The binder covered a face of a MoaD/ThiS family protein from a Chloroflexota bacterium, where strands and loops formed a largely hydrophobic patch with arginines on one side and acidic residues on the other. It was a nanobody, numbered here sequentially along the chain, as is the target. All structures and the effects of all edits were computed, not measured.

Target: MTVSVRIPRVLRGHTDGQAIVQLQAANMAELLDSLYRDFPSLRESLGGGSEDVLKFTNFFINDTEVVERGGMAAELSDGDTVTILPSMAGGYR

Starting nanobody: EVQLAESGGGLVEPGGSLRLSCAASGRFRIILGMGWGRQAPGKQRELVATITRGGSTNYVDSVKGRFTISRDNAKNTVYLQMNSLKPEDTAVYYCNAYVINPDDDVALSWGQGTQVTVSS

In silico complex, binder last:
């Protein structure tokens, strides 16, 4: 599955300035792994692996929050867009 | 561009309560989340509370149990109920929103702020 990831401005320093990146993934856990493989410094900013990431970061599959789609196990389809929304309460920089 | 309009600030005694409101208007595709930050004199702005479109909330530790964030999705409005206010809560409170703009860019926007003063 080819998935687009929207990168908010505050995180673009970790993606070489890119606002949108393309990744291959069948679900959110695979997407996170591919994202960290390509952009390792995002791991600290987003709060770690699939077990922990939703404690610190929200994701949207198209317009639907990932927690409404089954969390990090949520399935992805070709042409889906995932938007990253970093937590703002925990010392967001 | 999204426009954020805060209201509800004021002067209150320690232990008192205030309810802040913030309405979003203007040009955007969708609001993914809204929240509140604050800036006390001589300090950097800090995030206070956030709520996502799906209802997920986060709070800074210093306000947990005292502040409650909520939203009315139909009105694009976020609220901050502030109870048990302390002098340390004195600050300008700024509304914020993460939006997807019509050009598909994702950005955080801030309002102009509303003053909250906690003093006896």
């Amino acid at each position: 599955m080819t998935v687009s990831v929207r990168i908010p401005r505050v995180l673009r320093g970790h993606t070489d300035g890119q606002a949108i990146v393309q990744l291959q993934a069948a679900n959110m856990a695979e997407l996170l792994d591919s994202l960290y493989r390509d952009f390792p410094s995002l791991r600290e900013s987003l709060g770690g692996g699939s077990e922990d990431v939703l404690k610190f970061t929200n994701f949207f599959i198209n317009d639907t929050e990932v927690v409404e789609r089954g969390g990090m196990a949520a399935e992805l389809s070709d042409g889906d867009t995932v938007t990253i929304l970093p937590s703002m309460a925990g010392g967001y920089r | 561009e999204v426009q954020l309009a805060e209201s509800g600030g004021g002067l209150v005694e320690p232990g008192g309560s205030l309810r802040l409101s913030c309405a979003a208007s203007g040009r955007f595709r969708i609001i993914l989340g809204m929240g509140w930050g604050r800036q006390a004199p001589g300090k950097q702005r800090e995030l206070v509370a956030t709520i996502t479109r799906g209802g997920s909330t986060n709070y800074v530790d210093s306000v947990k149990g005292r502040f409650t964030i909520s939203r009315d999705n139909a009105k694009n409005t976020v609220y901050l109920q502030m109870n048990s206010l302390k002098p340390e809560d004195t600050a300008v409170y700024y509304c914020n929103a993460y939006v997807i703009n019509p050009d598909d860019d994702v950005a955080l926007s801030w309002g102009q702020g509303t003053q909250v003063t906690v003093s006896s």

The starting sequence was the first working design. Edited residues always belong to the binder.

The first mutant was G33->A/Y98->F/N101->S. Y98 in CDR3 lay against target L85, P86 and M88, while G33 and N101 had no stable partners. The change seemed to do nothing to predicted binding and was not kept. F98 met target P8, I84 and L85, and A33 grazed L85, suggesting an even exchange of hydrophobic contacts.

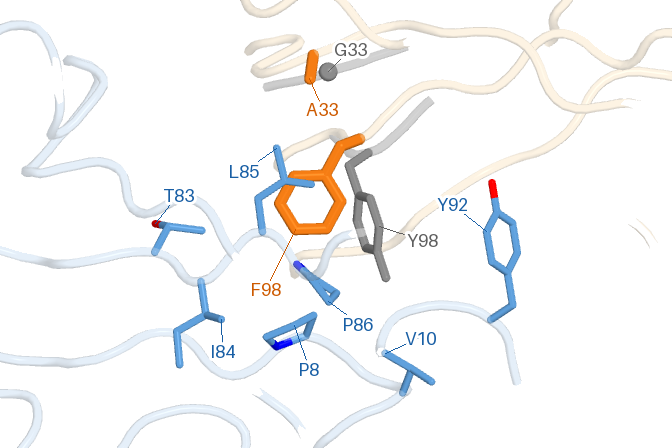
Y98->F and G33->A near target P8, I84, L85 and P86, with old side chains gray, new ones orange and target residues blue. In every panel, a dashed line is a polar contact in that particular model; the text goes by what most predictions agree on, which may be fewer bonds.

R53->Q/N96->T changed a CDR2 residue resting on target F60 and a CDR3 residue resting on target M88. With these edits, the target was predicted to find the binder a looser partner. Both contacts survived, and Q53 added a hydrogen bond to the backbone of target D63, so the contacts did not explain the loss.

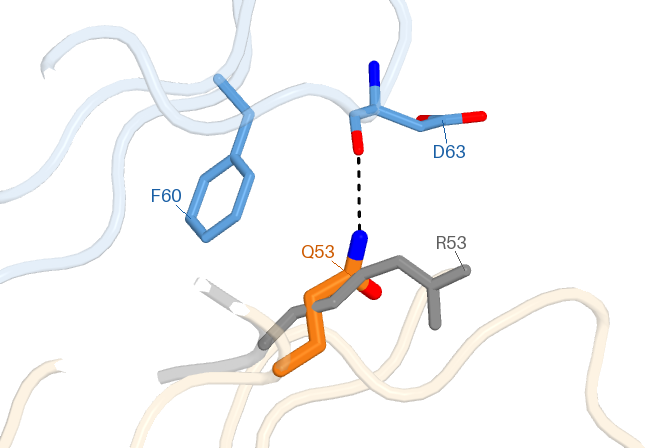
R53->Q beside target F60 and D63.

Y59->F/D104->S altered an uninvolved CDR2 tyrosine and a CDR3 aspartate salt-bridged to target R6. The pair likely left complex formation unaffected in the model, and was set aside. S104 hydrogen-bonded to R6 through its backbone, and binder R29 gained a salt bridge to target D63, perhaps compensating.

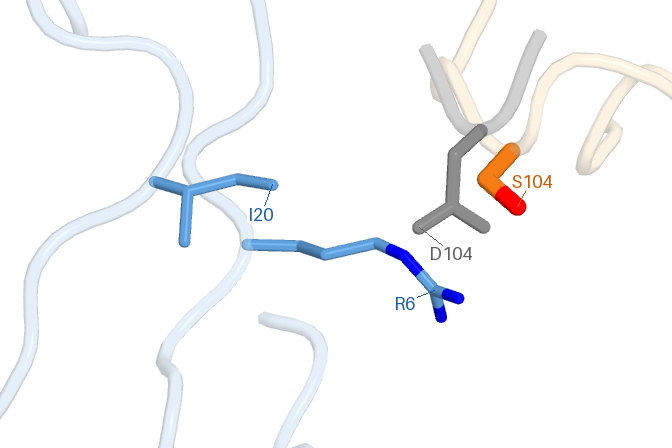
D104->S beside target R6 and I20.

In L32->K/G33->A/V106->Y, the CDR1 leucine had touched target F60, T83 and L85, the glycine nothing, and the CDR3 valine target R6, P8 and T83. The model said the edits weakened the interface. K32 paired with target D63 and Y106 made new hydrogen bonds, but binder I30 and R53 lost their contacts. A charge on the hydrophobic patch may have been costly.

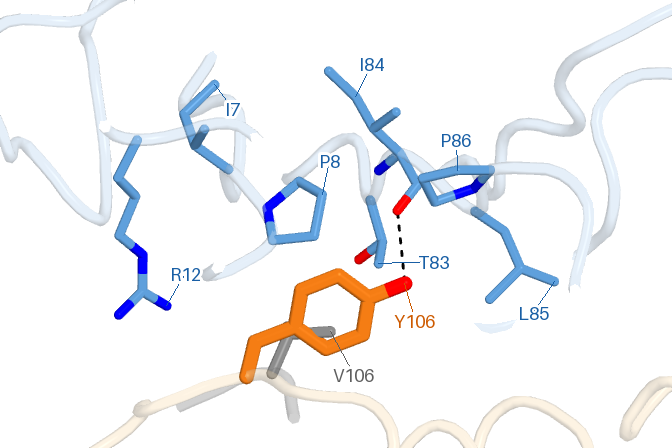
V106->Y among target I7, P8, R12, T83 and I84.

T52->R/Y98->F/I100->V replaced a CDR2 threonine hydrogen-bonded to target E65, the tyrosine over target L85, P86 and M88, and an isoleucine against target R6. The predicted interaction lost much of its strength against the working design. No reliable arrangement emerged. F98 had been tolerated earlier, which cast more suspicion on the long arginine.

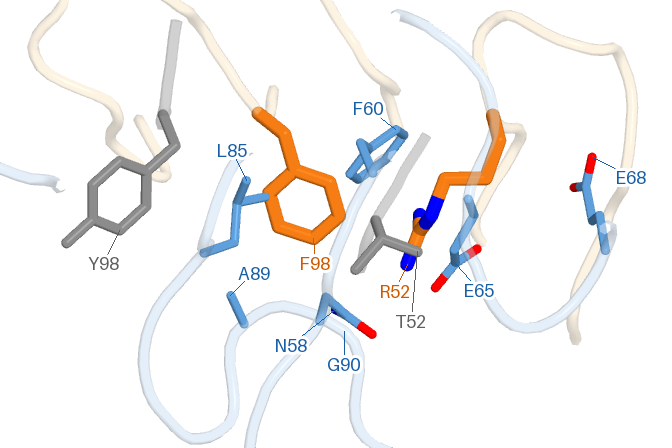
Y98->F and T52->R near target N58, F60, E65 and L85.

Before R29->E/S56->T/N96->H, R29 in CDR1 sat near the like charge of target R6, S56 in CDR2 hydrogen-bonded to target E65, and N96 touched target M88. The edits weakened predicted binding. The binder shifted, leaving E29 without a partner, T56 against target E68 and H96 hydrogen-bonded to target Y92. Those contacts apparently did not repay the ones given up.

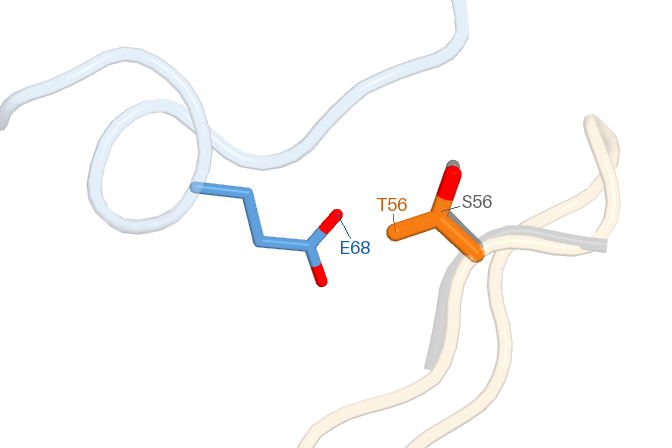
S56->T near target E68, with the old binder overlaid on the new pose.

S56->T/V106->G changed the serine bonded to target E65 and the valine against target R6, P8 and T83. This seemed to help predicted binding, and the mutant became the working design. T56 kept the E65 bond, while G106 only brushed target R6 and R12. Binder D104 added a backbone hydrogen bond to R6 and R29 bridged to target D63, though Y98 left target M88. Glycine may have let CDR3 settle, but neither edit was tested alone.

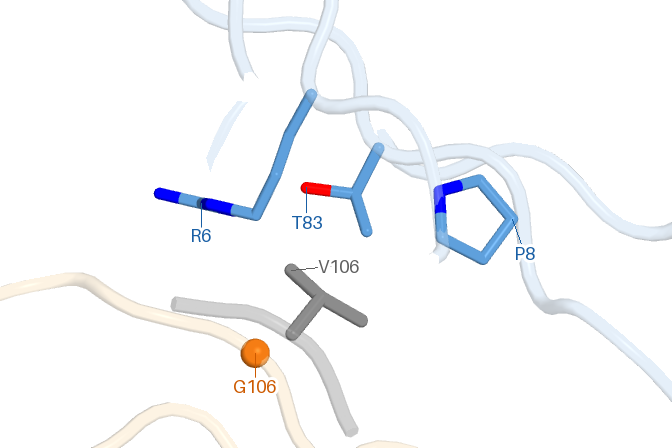
V106->G beside target R6, P8 and T83.

M34->Y/T52->R/N96->E involved two residues that grazed target M88 and the threonine that contacted target N58 and E65. The target was expected to find this mutant a far looser partner. The model could not place it with confidence. Crowding at position 52 or an acid beside M88 were possible causes.

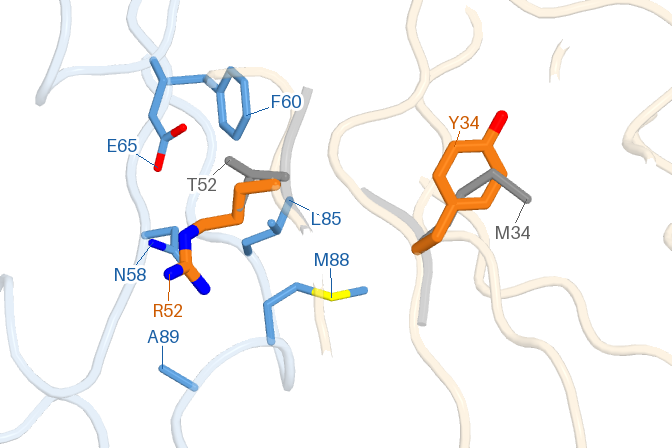
T52->R and M34->Y near target N58, E65 and M88, overlaid on the earlier pose.

R53->Y/G54->K changed the CDR2 arginine on target F60 and a glycine lightly touching target E65 and E68. The pair likely disfavored complex formation, by a wide predicted margin. No dependable pose resulted. Despite the nearby acids, lysine may not have fitted a turn that used glycine's flexibility.

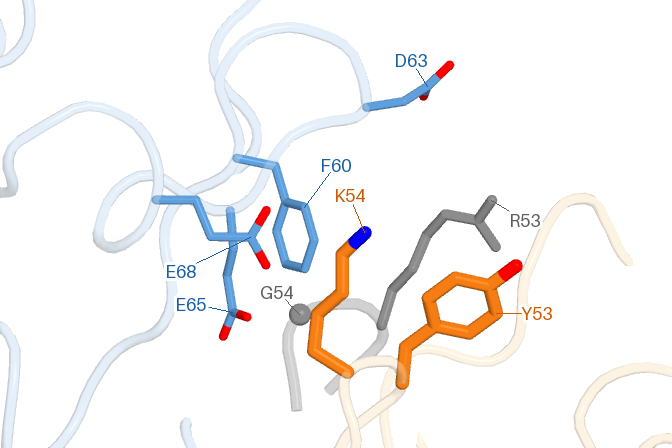
G54->K and R53->Y near target F60, D63, E65 and E68.

In L32->F/G106->D/L108->I, L32 had rested on target F60 and T83, G106 had skimmed target R6 and R12, and L108 in CDR3 had no lasting contact. The model said the interface strengthened, and all three edits entered the working design. F32 also reached target L85, and I108 met target P86 and Y92. D106 hydrogen-bonded to target R9 through its backbone and took over the R12 salt bridge from binder D105. Fuller hydrophobic coverage and a well-placed acid plausibly both contributed.

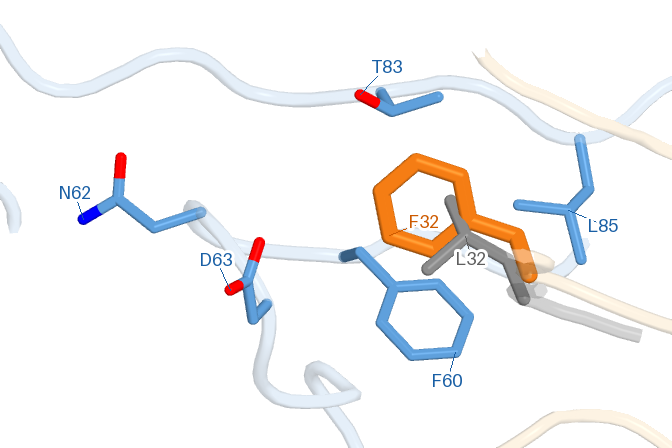
L32->F among target F60, N62, D63, T83 and L85.

D106->W/I108->N replaced the aspartate engaging target R9 and R12 and the isoleucine on target P86 and Y92. The computed interaction fell far below that of the working design. Its geometry was uncertain, but the edits removed a charge pair and made a hydrophobic contact polar, and either could have mattered.

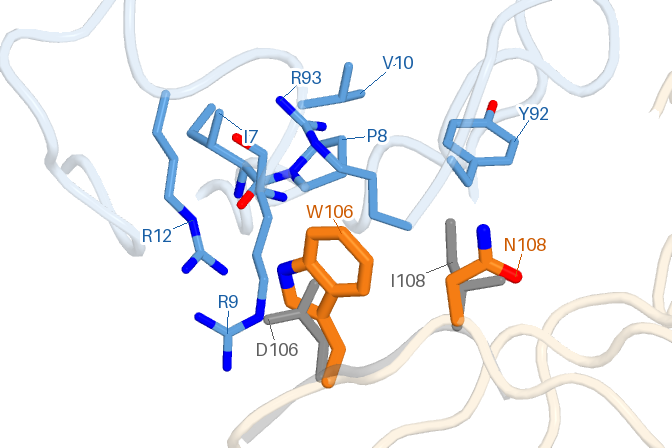
D106->W and I108->N near target P8, R9, R12 and Y92, overlaid on the earlier pose.

G54->S/D104->W altered the glycine skimming target F60, E65 and E68 and the aspartate paired with target R6. Predicted binding weakened sharply. No trustworthy pose was found. Since serine had been tolerated at 104, tryptophan's bulk or the missing glycine seemed likelier causes than the lost charge alone.

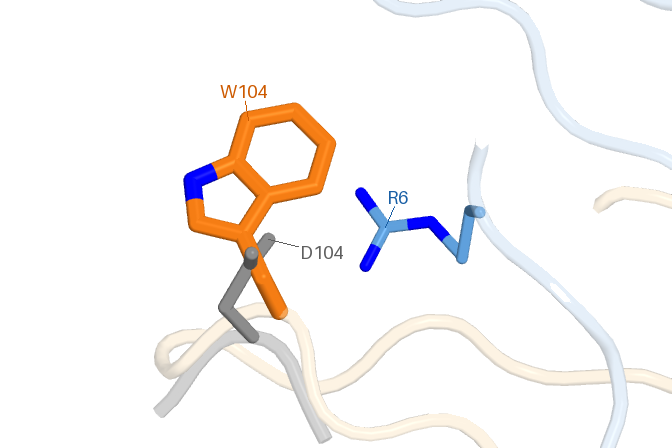
D104->W beside target R6, overlaid on the earlier pose.

T52->R/Y98->R/I100->L changed residues contacting target N58, F60 and E65, target L85 and P86, and target R6, respectively. The change seemed to hurt predicted binding badly. The complex was left unresolved. R52 was again a suspect, and R98 would have put a charge on hydrophobic surface.

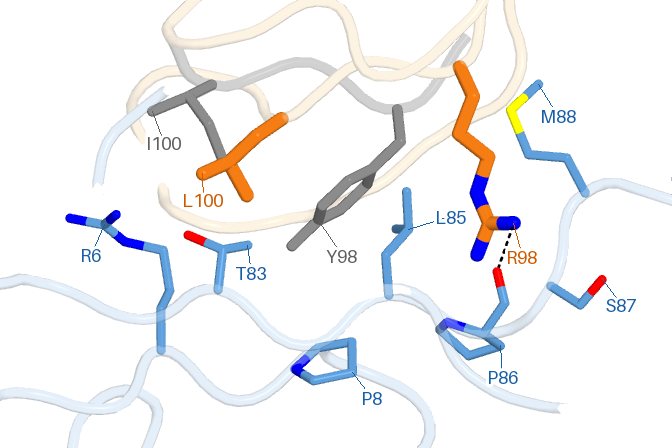
Y98->R and I100->L near target R6, L85, P86 and M88.

D104->S/D106->V/I108->L replaced the aspartates bridging to target R6 and R12, plus the isoleucine on target P86 and Y92. The target was predicted to find this a much looser partner. There was no confident placement. Each new residue had been tolerated in an earlier background, so their effects probably depended on their neighbors.

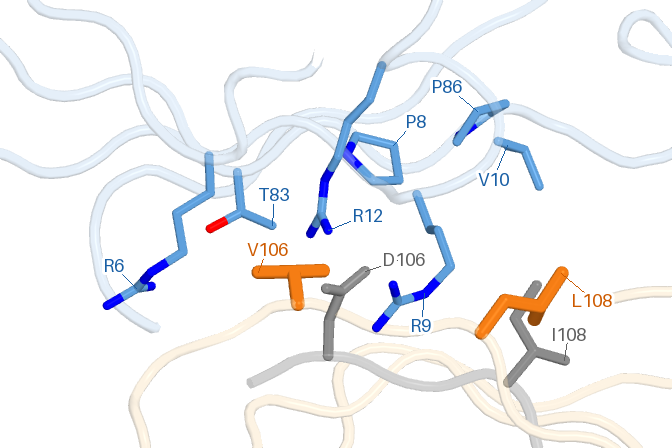
D106->V and I108->L near target R6, R9, R12 and P86.

In R29->F/Y98->G/D104->E, R29 had been near target R6, Y98 on target L85 and P86, and D104 paired with R6. According to the prediction, the edits strongly disfavored complex formation. No credible pose remained. Glutamate preserved the charge, so removing the ring at 98 was a plausible cause, though not an isolated one.

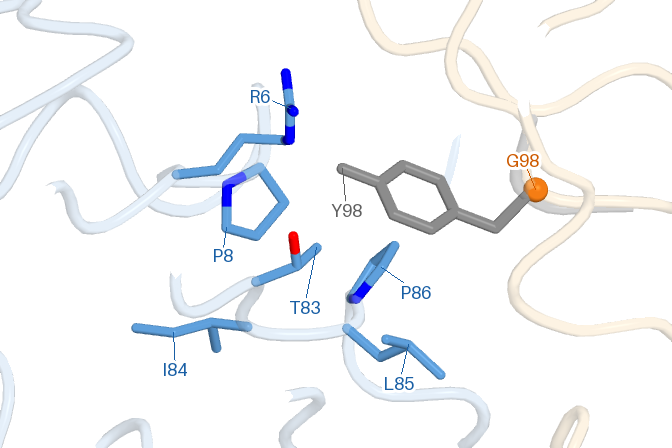
Y98->G near target P8, L85 and P86, overlaid on the earlier pose.

F32->V/D104->G/D106->N changed the ring on target F60, T83 and L85 and the acids facing target R6 and R12. The model said the interface weakened greatly. It offered no firm arrangement, perhaps because hydrophobic coverage shrank just as both salt bridges were removed.

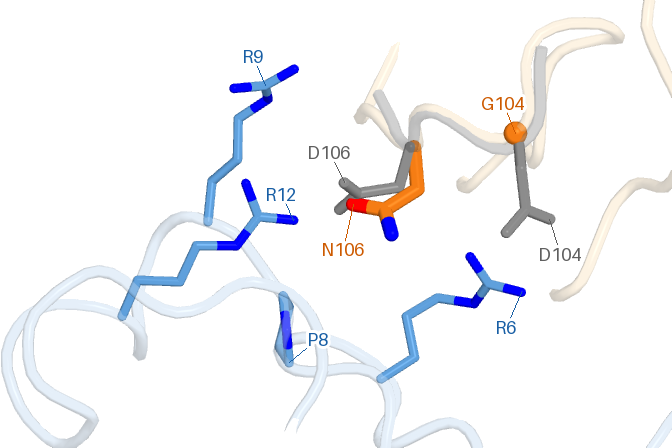
D106->N and D104->G near target R6, R9 and R12, overlaid on the earlier pose.

I30->K/I108->S replaced a CDR1 isoleucine against target D63 and the CDR3 one against target P86 and Y92. The modelled interaction lost a great deal of strength. K30 formed a salt bridge with D63, but S108 left P86 and only grazed Y92. The new charge pair apparently could not replace the lost hydrophobic packing.

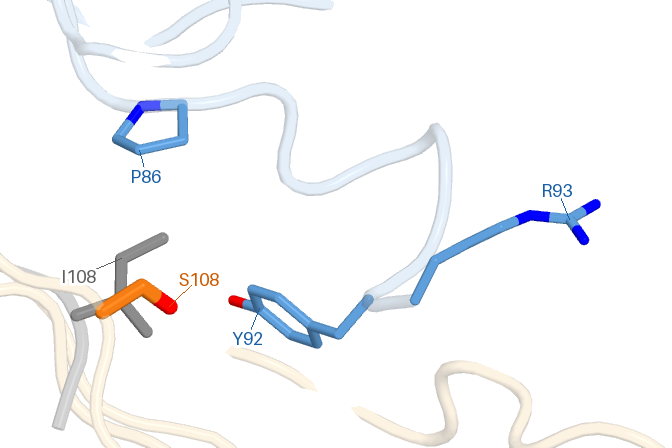
I108->S beside target P86, Y92 and R93.

G33->L/V99->A/I100->V changed two residues without stable contacts and the isoleucine on target R6. Predicted binding improved, and this mutant became the working design. L33 lay against target L85 and M88, V100 kept the R6 contact, and A99 had none. Binder D104 lost its backbone bond to R6, and D105 its salt bridge to target R9. Leucine filling space over the hydrophobic patch was the likeliest benefit, although it was not tested alone.

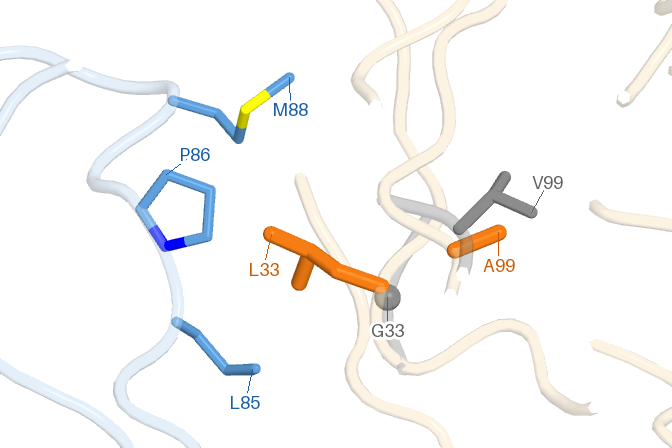
G33->L and V99->A near target L85, P86 and M88.

R29->W/T52->D replaced the arginine bridging to target D63 and the threonine contacting target N58, F60 and E65. The change seemed to hurt predicted binding severely. The model settled on no reliable pose. D52 may have repelled E65, and tryptophan could not have kept the salt bridge.

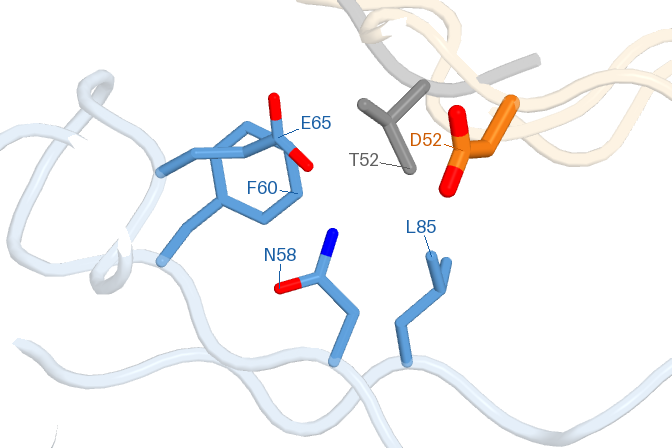
T52->D among target N58, F60, E65 and L85.

The best design overall was therefore the one carrying L32->F/G33->L/S56->T/V99->A/I100->V/V106->D/L108->I. It had a confidently modelled interface and was predicted to bind far better than the start.

Final nanobody: EVQLAESGGGLVEPGGSLRLSCAASGRFRIIFLMGWGRQAPGKQRELVATITRGGTTNYVDSVKGRFTISRDNAKNTVYLQMNSLKPEDTAVYYCNAYAVNPDDDDAISWGQGTQVTVSS

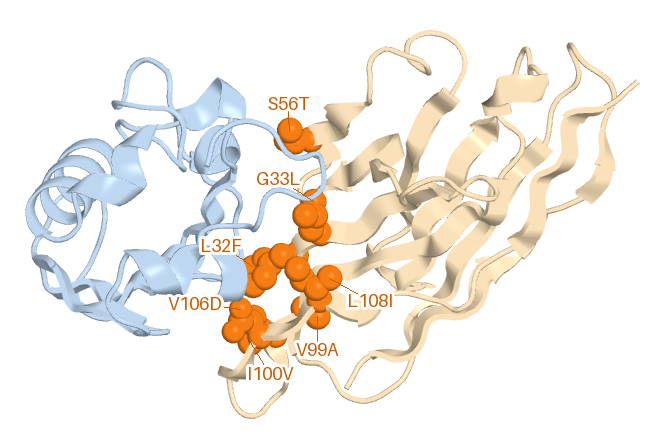
The final complex, with the target pale blue, the binder pale orange and side chains differing from the start as orange spheres.

The predictions favored hydrophobic coverage of target F60, T83, L85, P86 and M88, supplied by binder F32, L33, an aromatic ring at 98 and I108, with framework L47 also on M88. At one edge they favored binder acids at 104 and 106 facing target R6 and R12, although D104 was dispensable in the starting background. At the other they favored small hydroxyl side chains at binder 52 and 56 for target E65, with G54 retained, R53 on target F60, and R29 and I30 beside target D63.

Mutants fared worse when they carried a charge at binder 32, 52 or 98, a small polar residue at 108, any side chain at 54, or neither acid at 104 and 106 in the later designs. Because edits always came in groups, these preferences remained inferences about individual positions.